Scientist: The target is the vesicle-trafficking protein SEC22a: MSMILSASVIRVRDGLPLSASTDNEQGTGVQECRKYFKMLSRKLAQFPDRCTLKSGHYNINFISSLGVSYMMLCTENYPNVLAFSFLDELQKEFITTYNMMKTNTAVRPYCFIEFDNFIQRTKQRYNNPRSLSTKINLSDMQTEIKLRPPYQISMCELGSANGVTSAFSVDYKGAGKISSGEFWISVTLF

The starting design is a 63-residue minibinder: MSTKNWPKLTEEQDAQARRDGRILYDLYEAGDWDAYKAKFVEAYGEADYREWERNWNLINGRQ

Modelled complex:
């Protein structure tokens, strides 16, 4: 009942899918959420780096860092701490395995085939409560979620073009001014 | 510079992209460069293949 259904690694700037787990769930509710999953994948640059979208009996969670986003679909009762610990584990393995040059220069979709297996194995671990014994990691993640709760995306924002313009305006002003380059660097280093 | 937002793929198109990714990976690992180029061009076009080739040469010292 409580489980992660699928996960993907996506390039933020253009929505290029880099890697994905298998997803064998069927049903109308799941298919609607898969639609939102793909819509979010194309709009990652518009949203903060830690987000949740709630839709029906499912949640979509993602984190973004250094131009790459790690997104997962789960049942609505899957614990938030586990969801973001799962995404954090994907991020840590991905950045350890691949340098940014490979992700920045990727041209075709699904070109990180080996990582698919890591996503699948990690998803299986997080779907088995007896396999989760790392209490220190969960305590740290629980603290981080308290200090920096994920942004809750509304369905309005998901369908809206105006959200893009607002986020772009802020980013463009910061990035477009050379004199504010230190500010931009400070924001990206966290 | 690349203005290509990755398009909204239907489930069928996404499944094809995943199969093509596996095929290209296998051809790359086998070193079958003629087949790799042919499959890449078939799936994504000549312009994207040339971009991939330029990037690959840059990363690997123009091997």

Where do they meet?

Colleague: The binder's first helix lies against the target's Arg108, Tyr110 and Ile113. Its other two helices meet the stretch from Met101 to Pro109, while its opening loop reaches Leu16, Pro17 and Arg42. All structures and binding effects here are computed, not measured.

Scientist: The first step puts glutamine in place of binder Asp14, which packs and hydrogen-bonds with target Tyr110. Which way does predicted binding move?

Colleague: Sharply downward, and no reliable pose emerges. The extra length, the lost charge or both may disrupt that pairing.

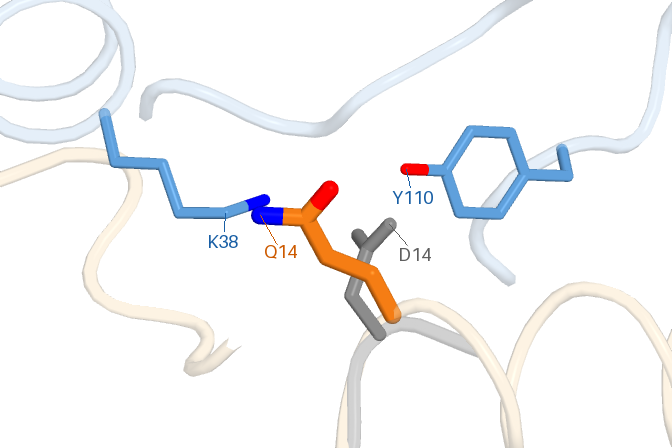
Glutamine replacing Asp14, overlaid on the earlier pose near target Lys38 and Tyr110, with the old side chain gray, the new orange and target residues blue. Each close-up shows one of several predicted models, with close polar atoms joined by dashes; the text counts only contacts that most of the models share.

Scientist: Does modelled binding survive glutamate in place of that same Asp14?

Colleague: No, it weakens, though both contacts with Tyr110 persist. Since the charge is preserved, aspartate's shorter reach probably fits better.

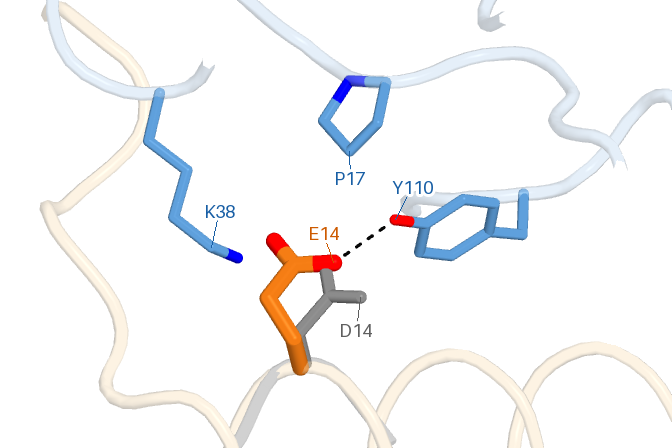
Glutamate replacing Asp14, near target Pro17, Lys38 and Tyr110.

Scientist: Binder Phe40, in the second helix, rests against target Val107 and Arg108. Does valine in its place make a better predicted binder?

Colleague: No, a far worse one, without a dependable pose. Valine may be too small to reach the target or support the binder's helices.

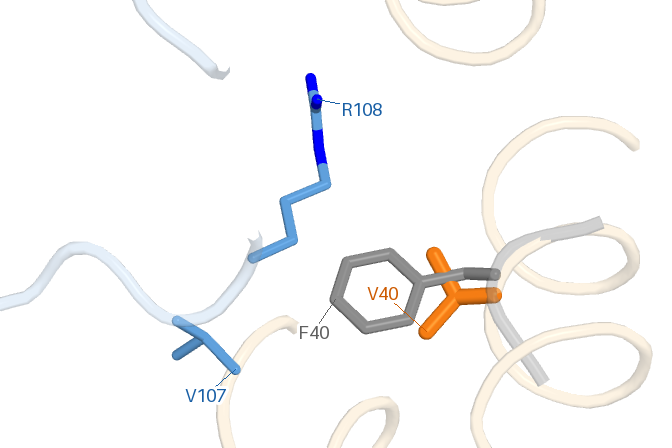
Valine replacing Phe40, overlaid on the earlier pose near target Val107 and Arg108.

Scientist: Binder Gly21, in the first helix, only grazes the target's Arg108, Pro109, Tyr110 and Ile113. Does alanine there enhance expected affinity?

Colleague: Yes, and this becomes the baseline. Alanine nestles against Tyr110 and Ile113, its methyl probably filling a small gap while steadying the helix. The pose shifts, moving binder Lys8 away from target Arg42 and breaking binder Tyr25's hydrogen bond to target Glu114.

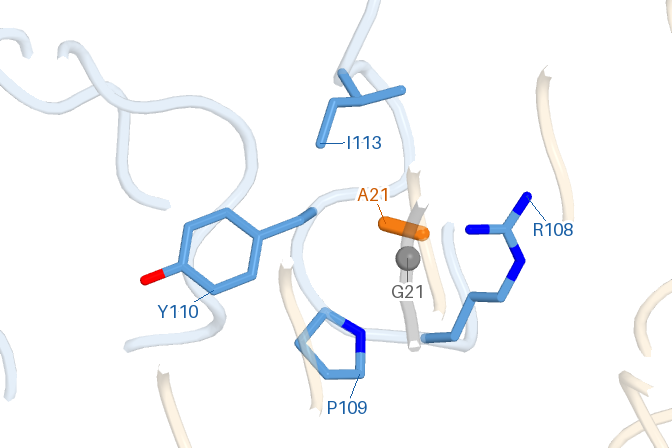
Alanine replacing Gly21, near target Arg108, Pro109, Tyr110 and Ile113.

Scientist: Next is asparagine in place of Lys8, a binder loop residue now just brushing target Arg42. What direction is predicted?

Colleague: Upward, so the edit is kept. Asn8 hydrogen-bonds to Arg42, and removing a positive charge near arginine plausibly helps. The pose shifts again: binder Trp6 loses a backbone hydrogen bond to Arg42, but Pro7 settles against that arginine and Leu9's backbone bonds to target Lys38.

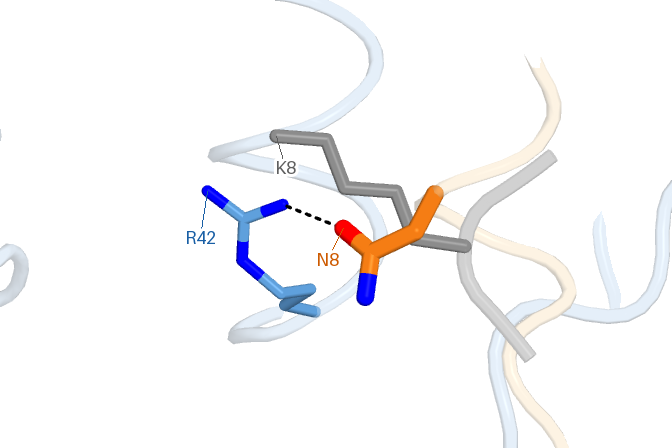
Asparagine replacing Lys8, near target Arg42.

Scientist: Binder Trp52, in the third helix, now skims target Val107. Does computed binding stay intact with tyrosine instead?

Colleague: Yes, about level, and the baseline stands. Tyrosine is equally peripheral. The pose moves, gaining a backbone hydrogen bond between binder Trp6 and target Asp14 but losing Pro7's packing, perhaps an even trade.

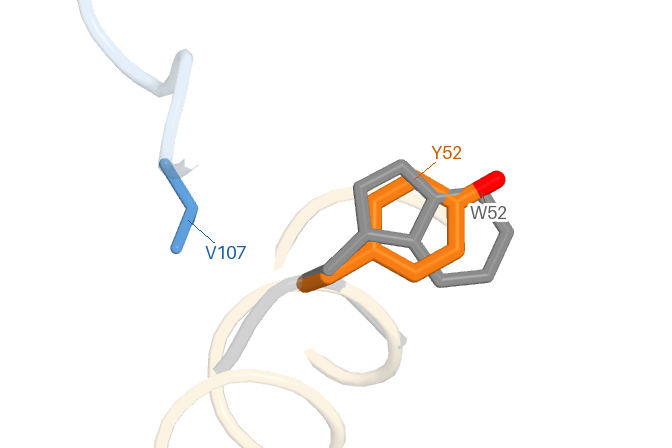
Tyrosine replacing Trp52 near target Val107, with the old binder overlaid on the new pose.

Scientist: Binder Leu58, in the same helix, has no consistent target contact. Is phenylalanine in its place predicted to make a better binder?

Colleague: No, much the same, so leucine stays. The ring reaches target Met101, but this contact apparently adds little.

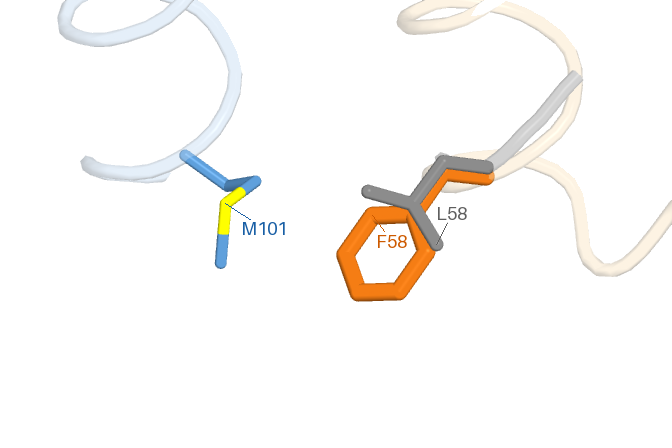
Phenylalanine replacing Leu58, near target Met101.

Scientist: Does tryptophan in place of binder Phe40, currently against target Arg108, raise predicted affinity over the baseline?

Colleague: No, it is comparable, and we keep phenylalanine. Tryptophan covers both Val107 and Arg108. Considering valine's result, the position seems to need bulk, with either aromatic sufficing.

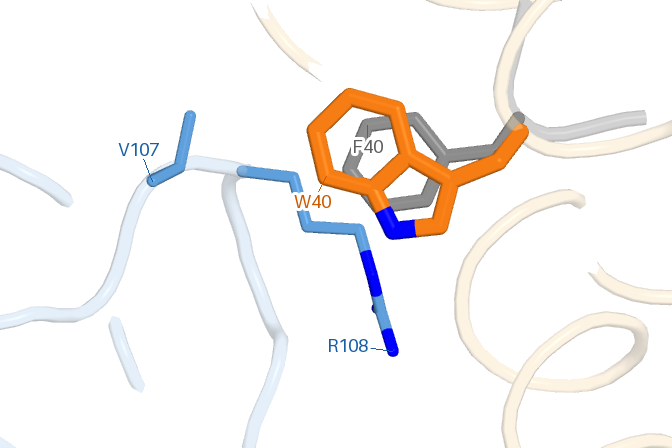
Tryptophan replacing Phe40, near target Val107 and Arg108.

Scientist: Binder Glu11, in the first helix, now lightly touches target Gln31, Arg34 and Lys38. Which way does asparagine there send modelled binding?

Colleague: Neither way, so Glu11 remains. Asn11 hydrogen-bonds to Lys38 while binder Asn8 loses its bond to target Arg42, and the two may cancel.

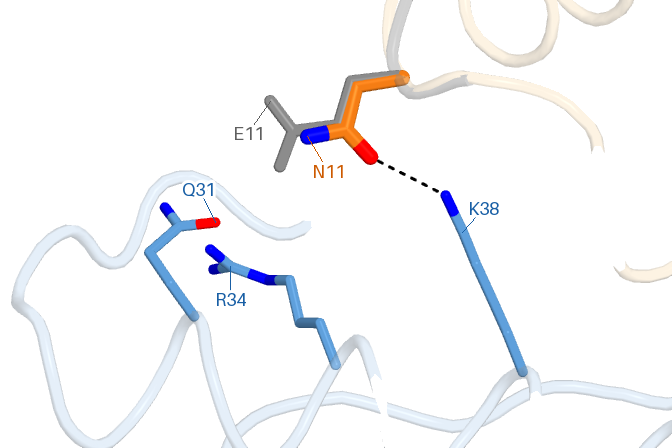
Asparagine replacing Glu11, near target Gln31, Arg34 and Lys38.

Scientist: Binder Asn5, in the opening loop, makes no lasting target contact. Does predicted binding hold with aspartate in its place?

Colleague: Yes, and it improves, giving a new baseline. Asp5 forms a salt bridge with target Arg42, and binder Pro7 gains packing against target Gly15. Charge pairing likely anchors the loop.

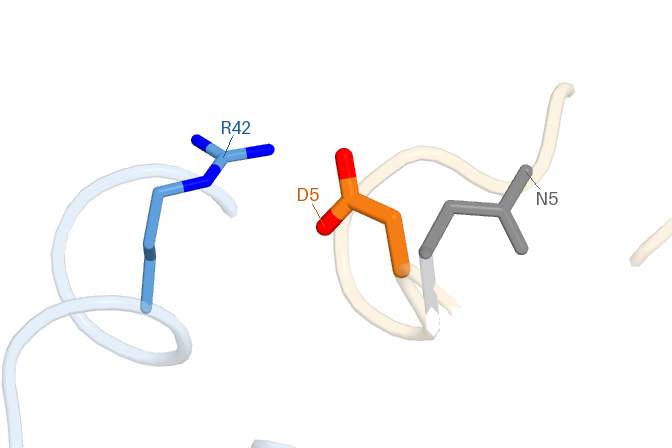
Aspartate replacing Asn5, near target Arg42.

Scientist: Binder Ile59, in the third helix, lies against target Met101 and Lys102. Should we expect a better binder with phenylalanine there?

Colleague: No, a similar one, and the baseline is unchanged. The ring keeps Met101 and exchanges Lys102 for Thr105, seemingly without net benefit.

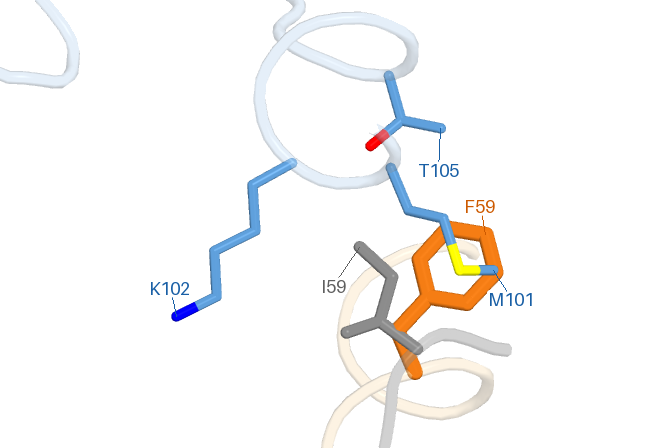
Phenylalanine replacing Ile59, near target Met101, Lys102 and Thr105.

Scientist: Binder Arg18, in the first helix, hydrogen-bonds to the target backbone at Ala20 and Ser21, leans on Tyr110 and forms a salt bridge with Asp116. Does glutamate in its place enhance computed affinity?

Colleague: No, it diminishes, so arginine stays. Only the Tyr110 packing survives. Glutamate cannot donate those hydrogen bonds, and its charge probably repels Asp116.

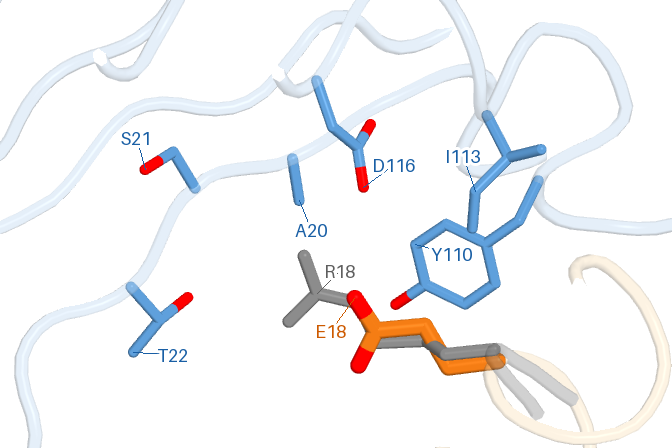
Glutamate replacing Arg18, near target Ala20, Ser21, Tyr110 and Asp116.

Scientist: The next step has threonine in place of binder Asn55, which touches target Thr105 and hydrogen-bonds to its backbone. Up or down in the predictions?

Colleague: No real change, and it is not adopted. Threonine keeps the packing without the hydrogen bond, suggesting that bond is dispensable. Binder Leu58 also gains contact with target Met101, while Asp48 leaves target Val107.

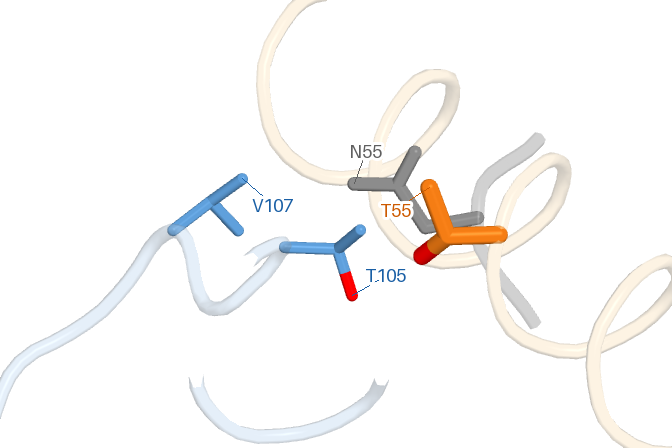
Threonine replacing Asn55, near target Thr105 and Val107.

Scientist: Binder Tyr36, in the second helix, hardly reaches target Arg108. Does modelled binding survive phenylalanine there?

Colleague: Yes, about unchanged, as is the baseline. The contact stays faint, so the hydroxyl seems unimportant. Binder Trp52 gains packing on target Val107 as Asp48 loses it.

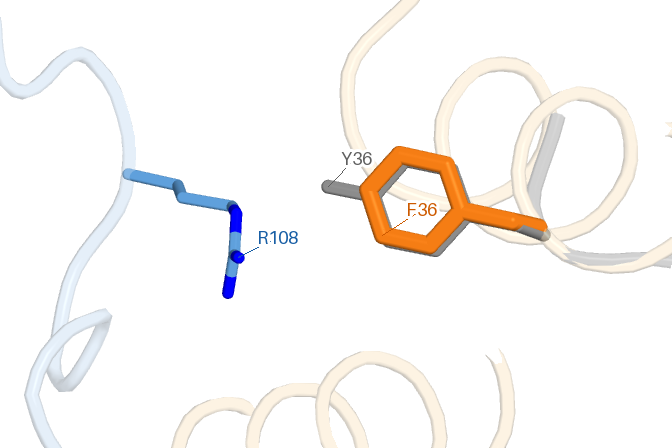
Phenylalanine replacing Tyr36, near target Arg108.

Scientist: Binder Ala21 sits against target Tyr110 and Ile113. Does phenylalanine in its place make a better predicted binder?

Colleague: No, a much worse one, with no trustworthy pose, so alanine remains. A space that suits a methyl group probably cannot hold a ring.

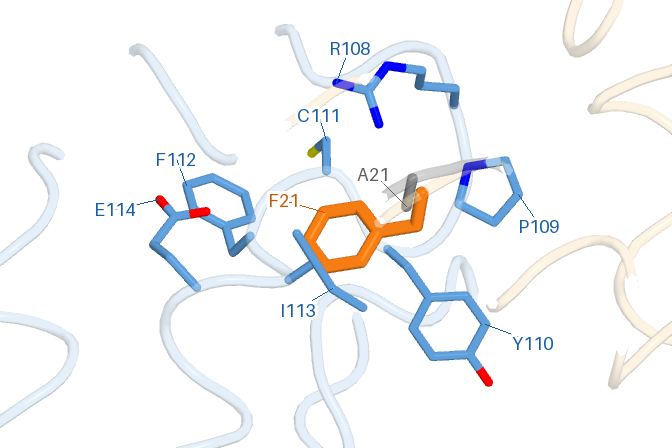
Phenylalanine replacing Ala21, overlaid on the earlier pose beside target Arg108 through Glu114.

Scientist: Binder Glu51, in the third helix, contacts target Val107. Is affinity expected to rise with aspartate instead?

Colleague: No, it is comparable, and glutamate stays. The shorter side chain only grazes Val107, and binder Asp48 also loses hold there, so those contacts appear minor.

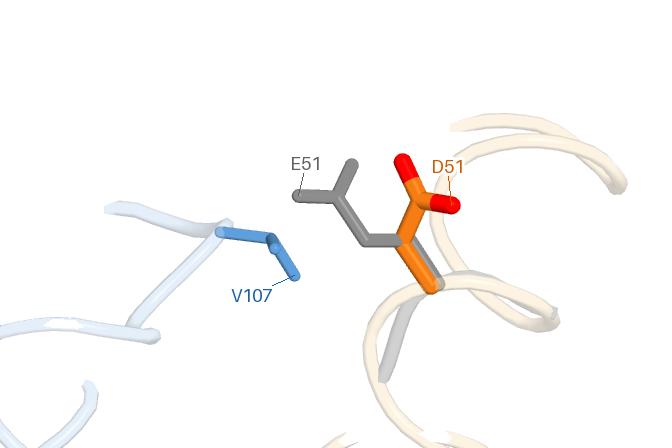
Aspartate replacing Glu51, near target Val107.

Scientist: What about glutamate in place of binder Ile59, which meets target Met101 and Lys102? Which way does predicted binding go?

Colleague: It stays about level, and isoleucine is retained. Glutamate packs against Lys102 and forms a salt bridge with it, perhaps offsetting the lost Met101 contact and binder Asp48's departure from target Val107.

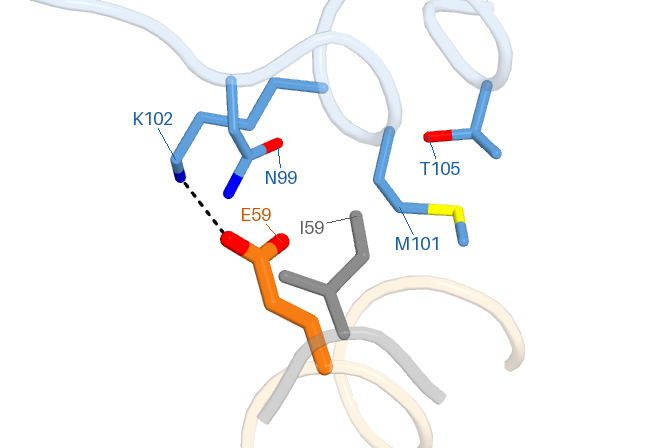
Glutamate replacing Ile59, near target Met101, Lys102 and Thr105.

Scientist: Which design is best overall?

Colleague: The one carrying Asp5, Asn8 and Ala21: MSTKDWPNLTEEQDAQARRDARILYDLYEAGDWDAYKAKFVEAYGEADYREWERNWNLINGRQ

Its interface is modelled with confidence, and it is predicted to bind far better than the start.

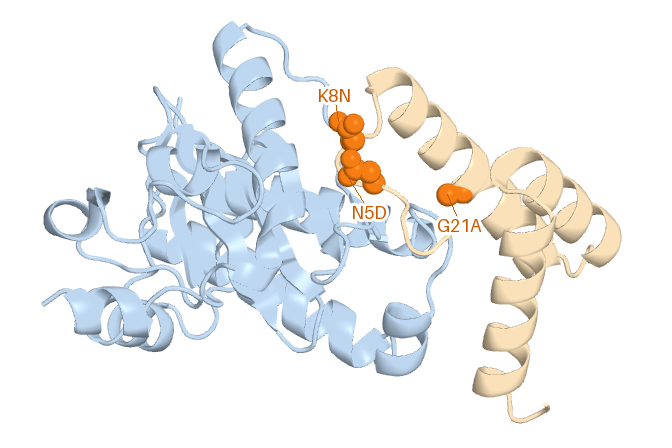
The final complex, with the target pale blue, the binder pale orange and side chains that differ from the start as orange spheres.

Scientist: So what does this target want from a binder?

Colleague: The predictions favor a close fit around target Tyr110. On the binder, that means a short acid at 14, alanine at 21, and arginine at 18 to reach the target's backbone and Asp116. They also favor a large aromatic at binder position 40, against target Arg108. Near target Arg42, the binder's loop does better with an acid at 5 and a neutral polar residue at 8.

Binder positions 11, 36, 51, 52, 55, 58 and 59 tolerate the edits tried, but their new contacts bring no clear predicted gain. The things to avoid are a longer side chain at 14, an acid at 18, a bulky ring at 21 and a small side chain at 40.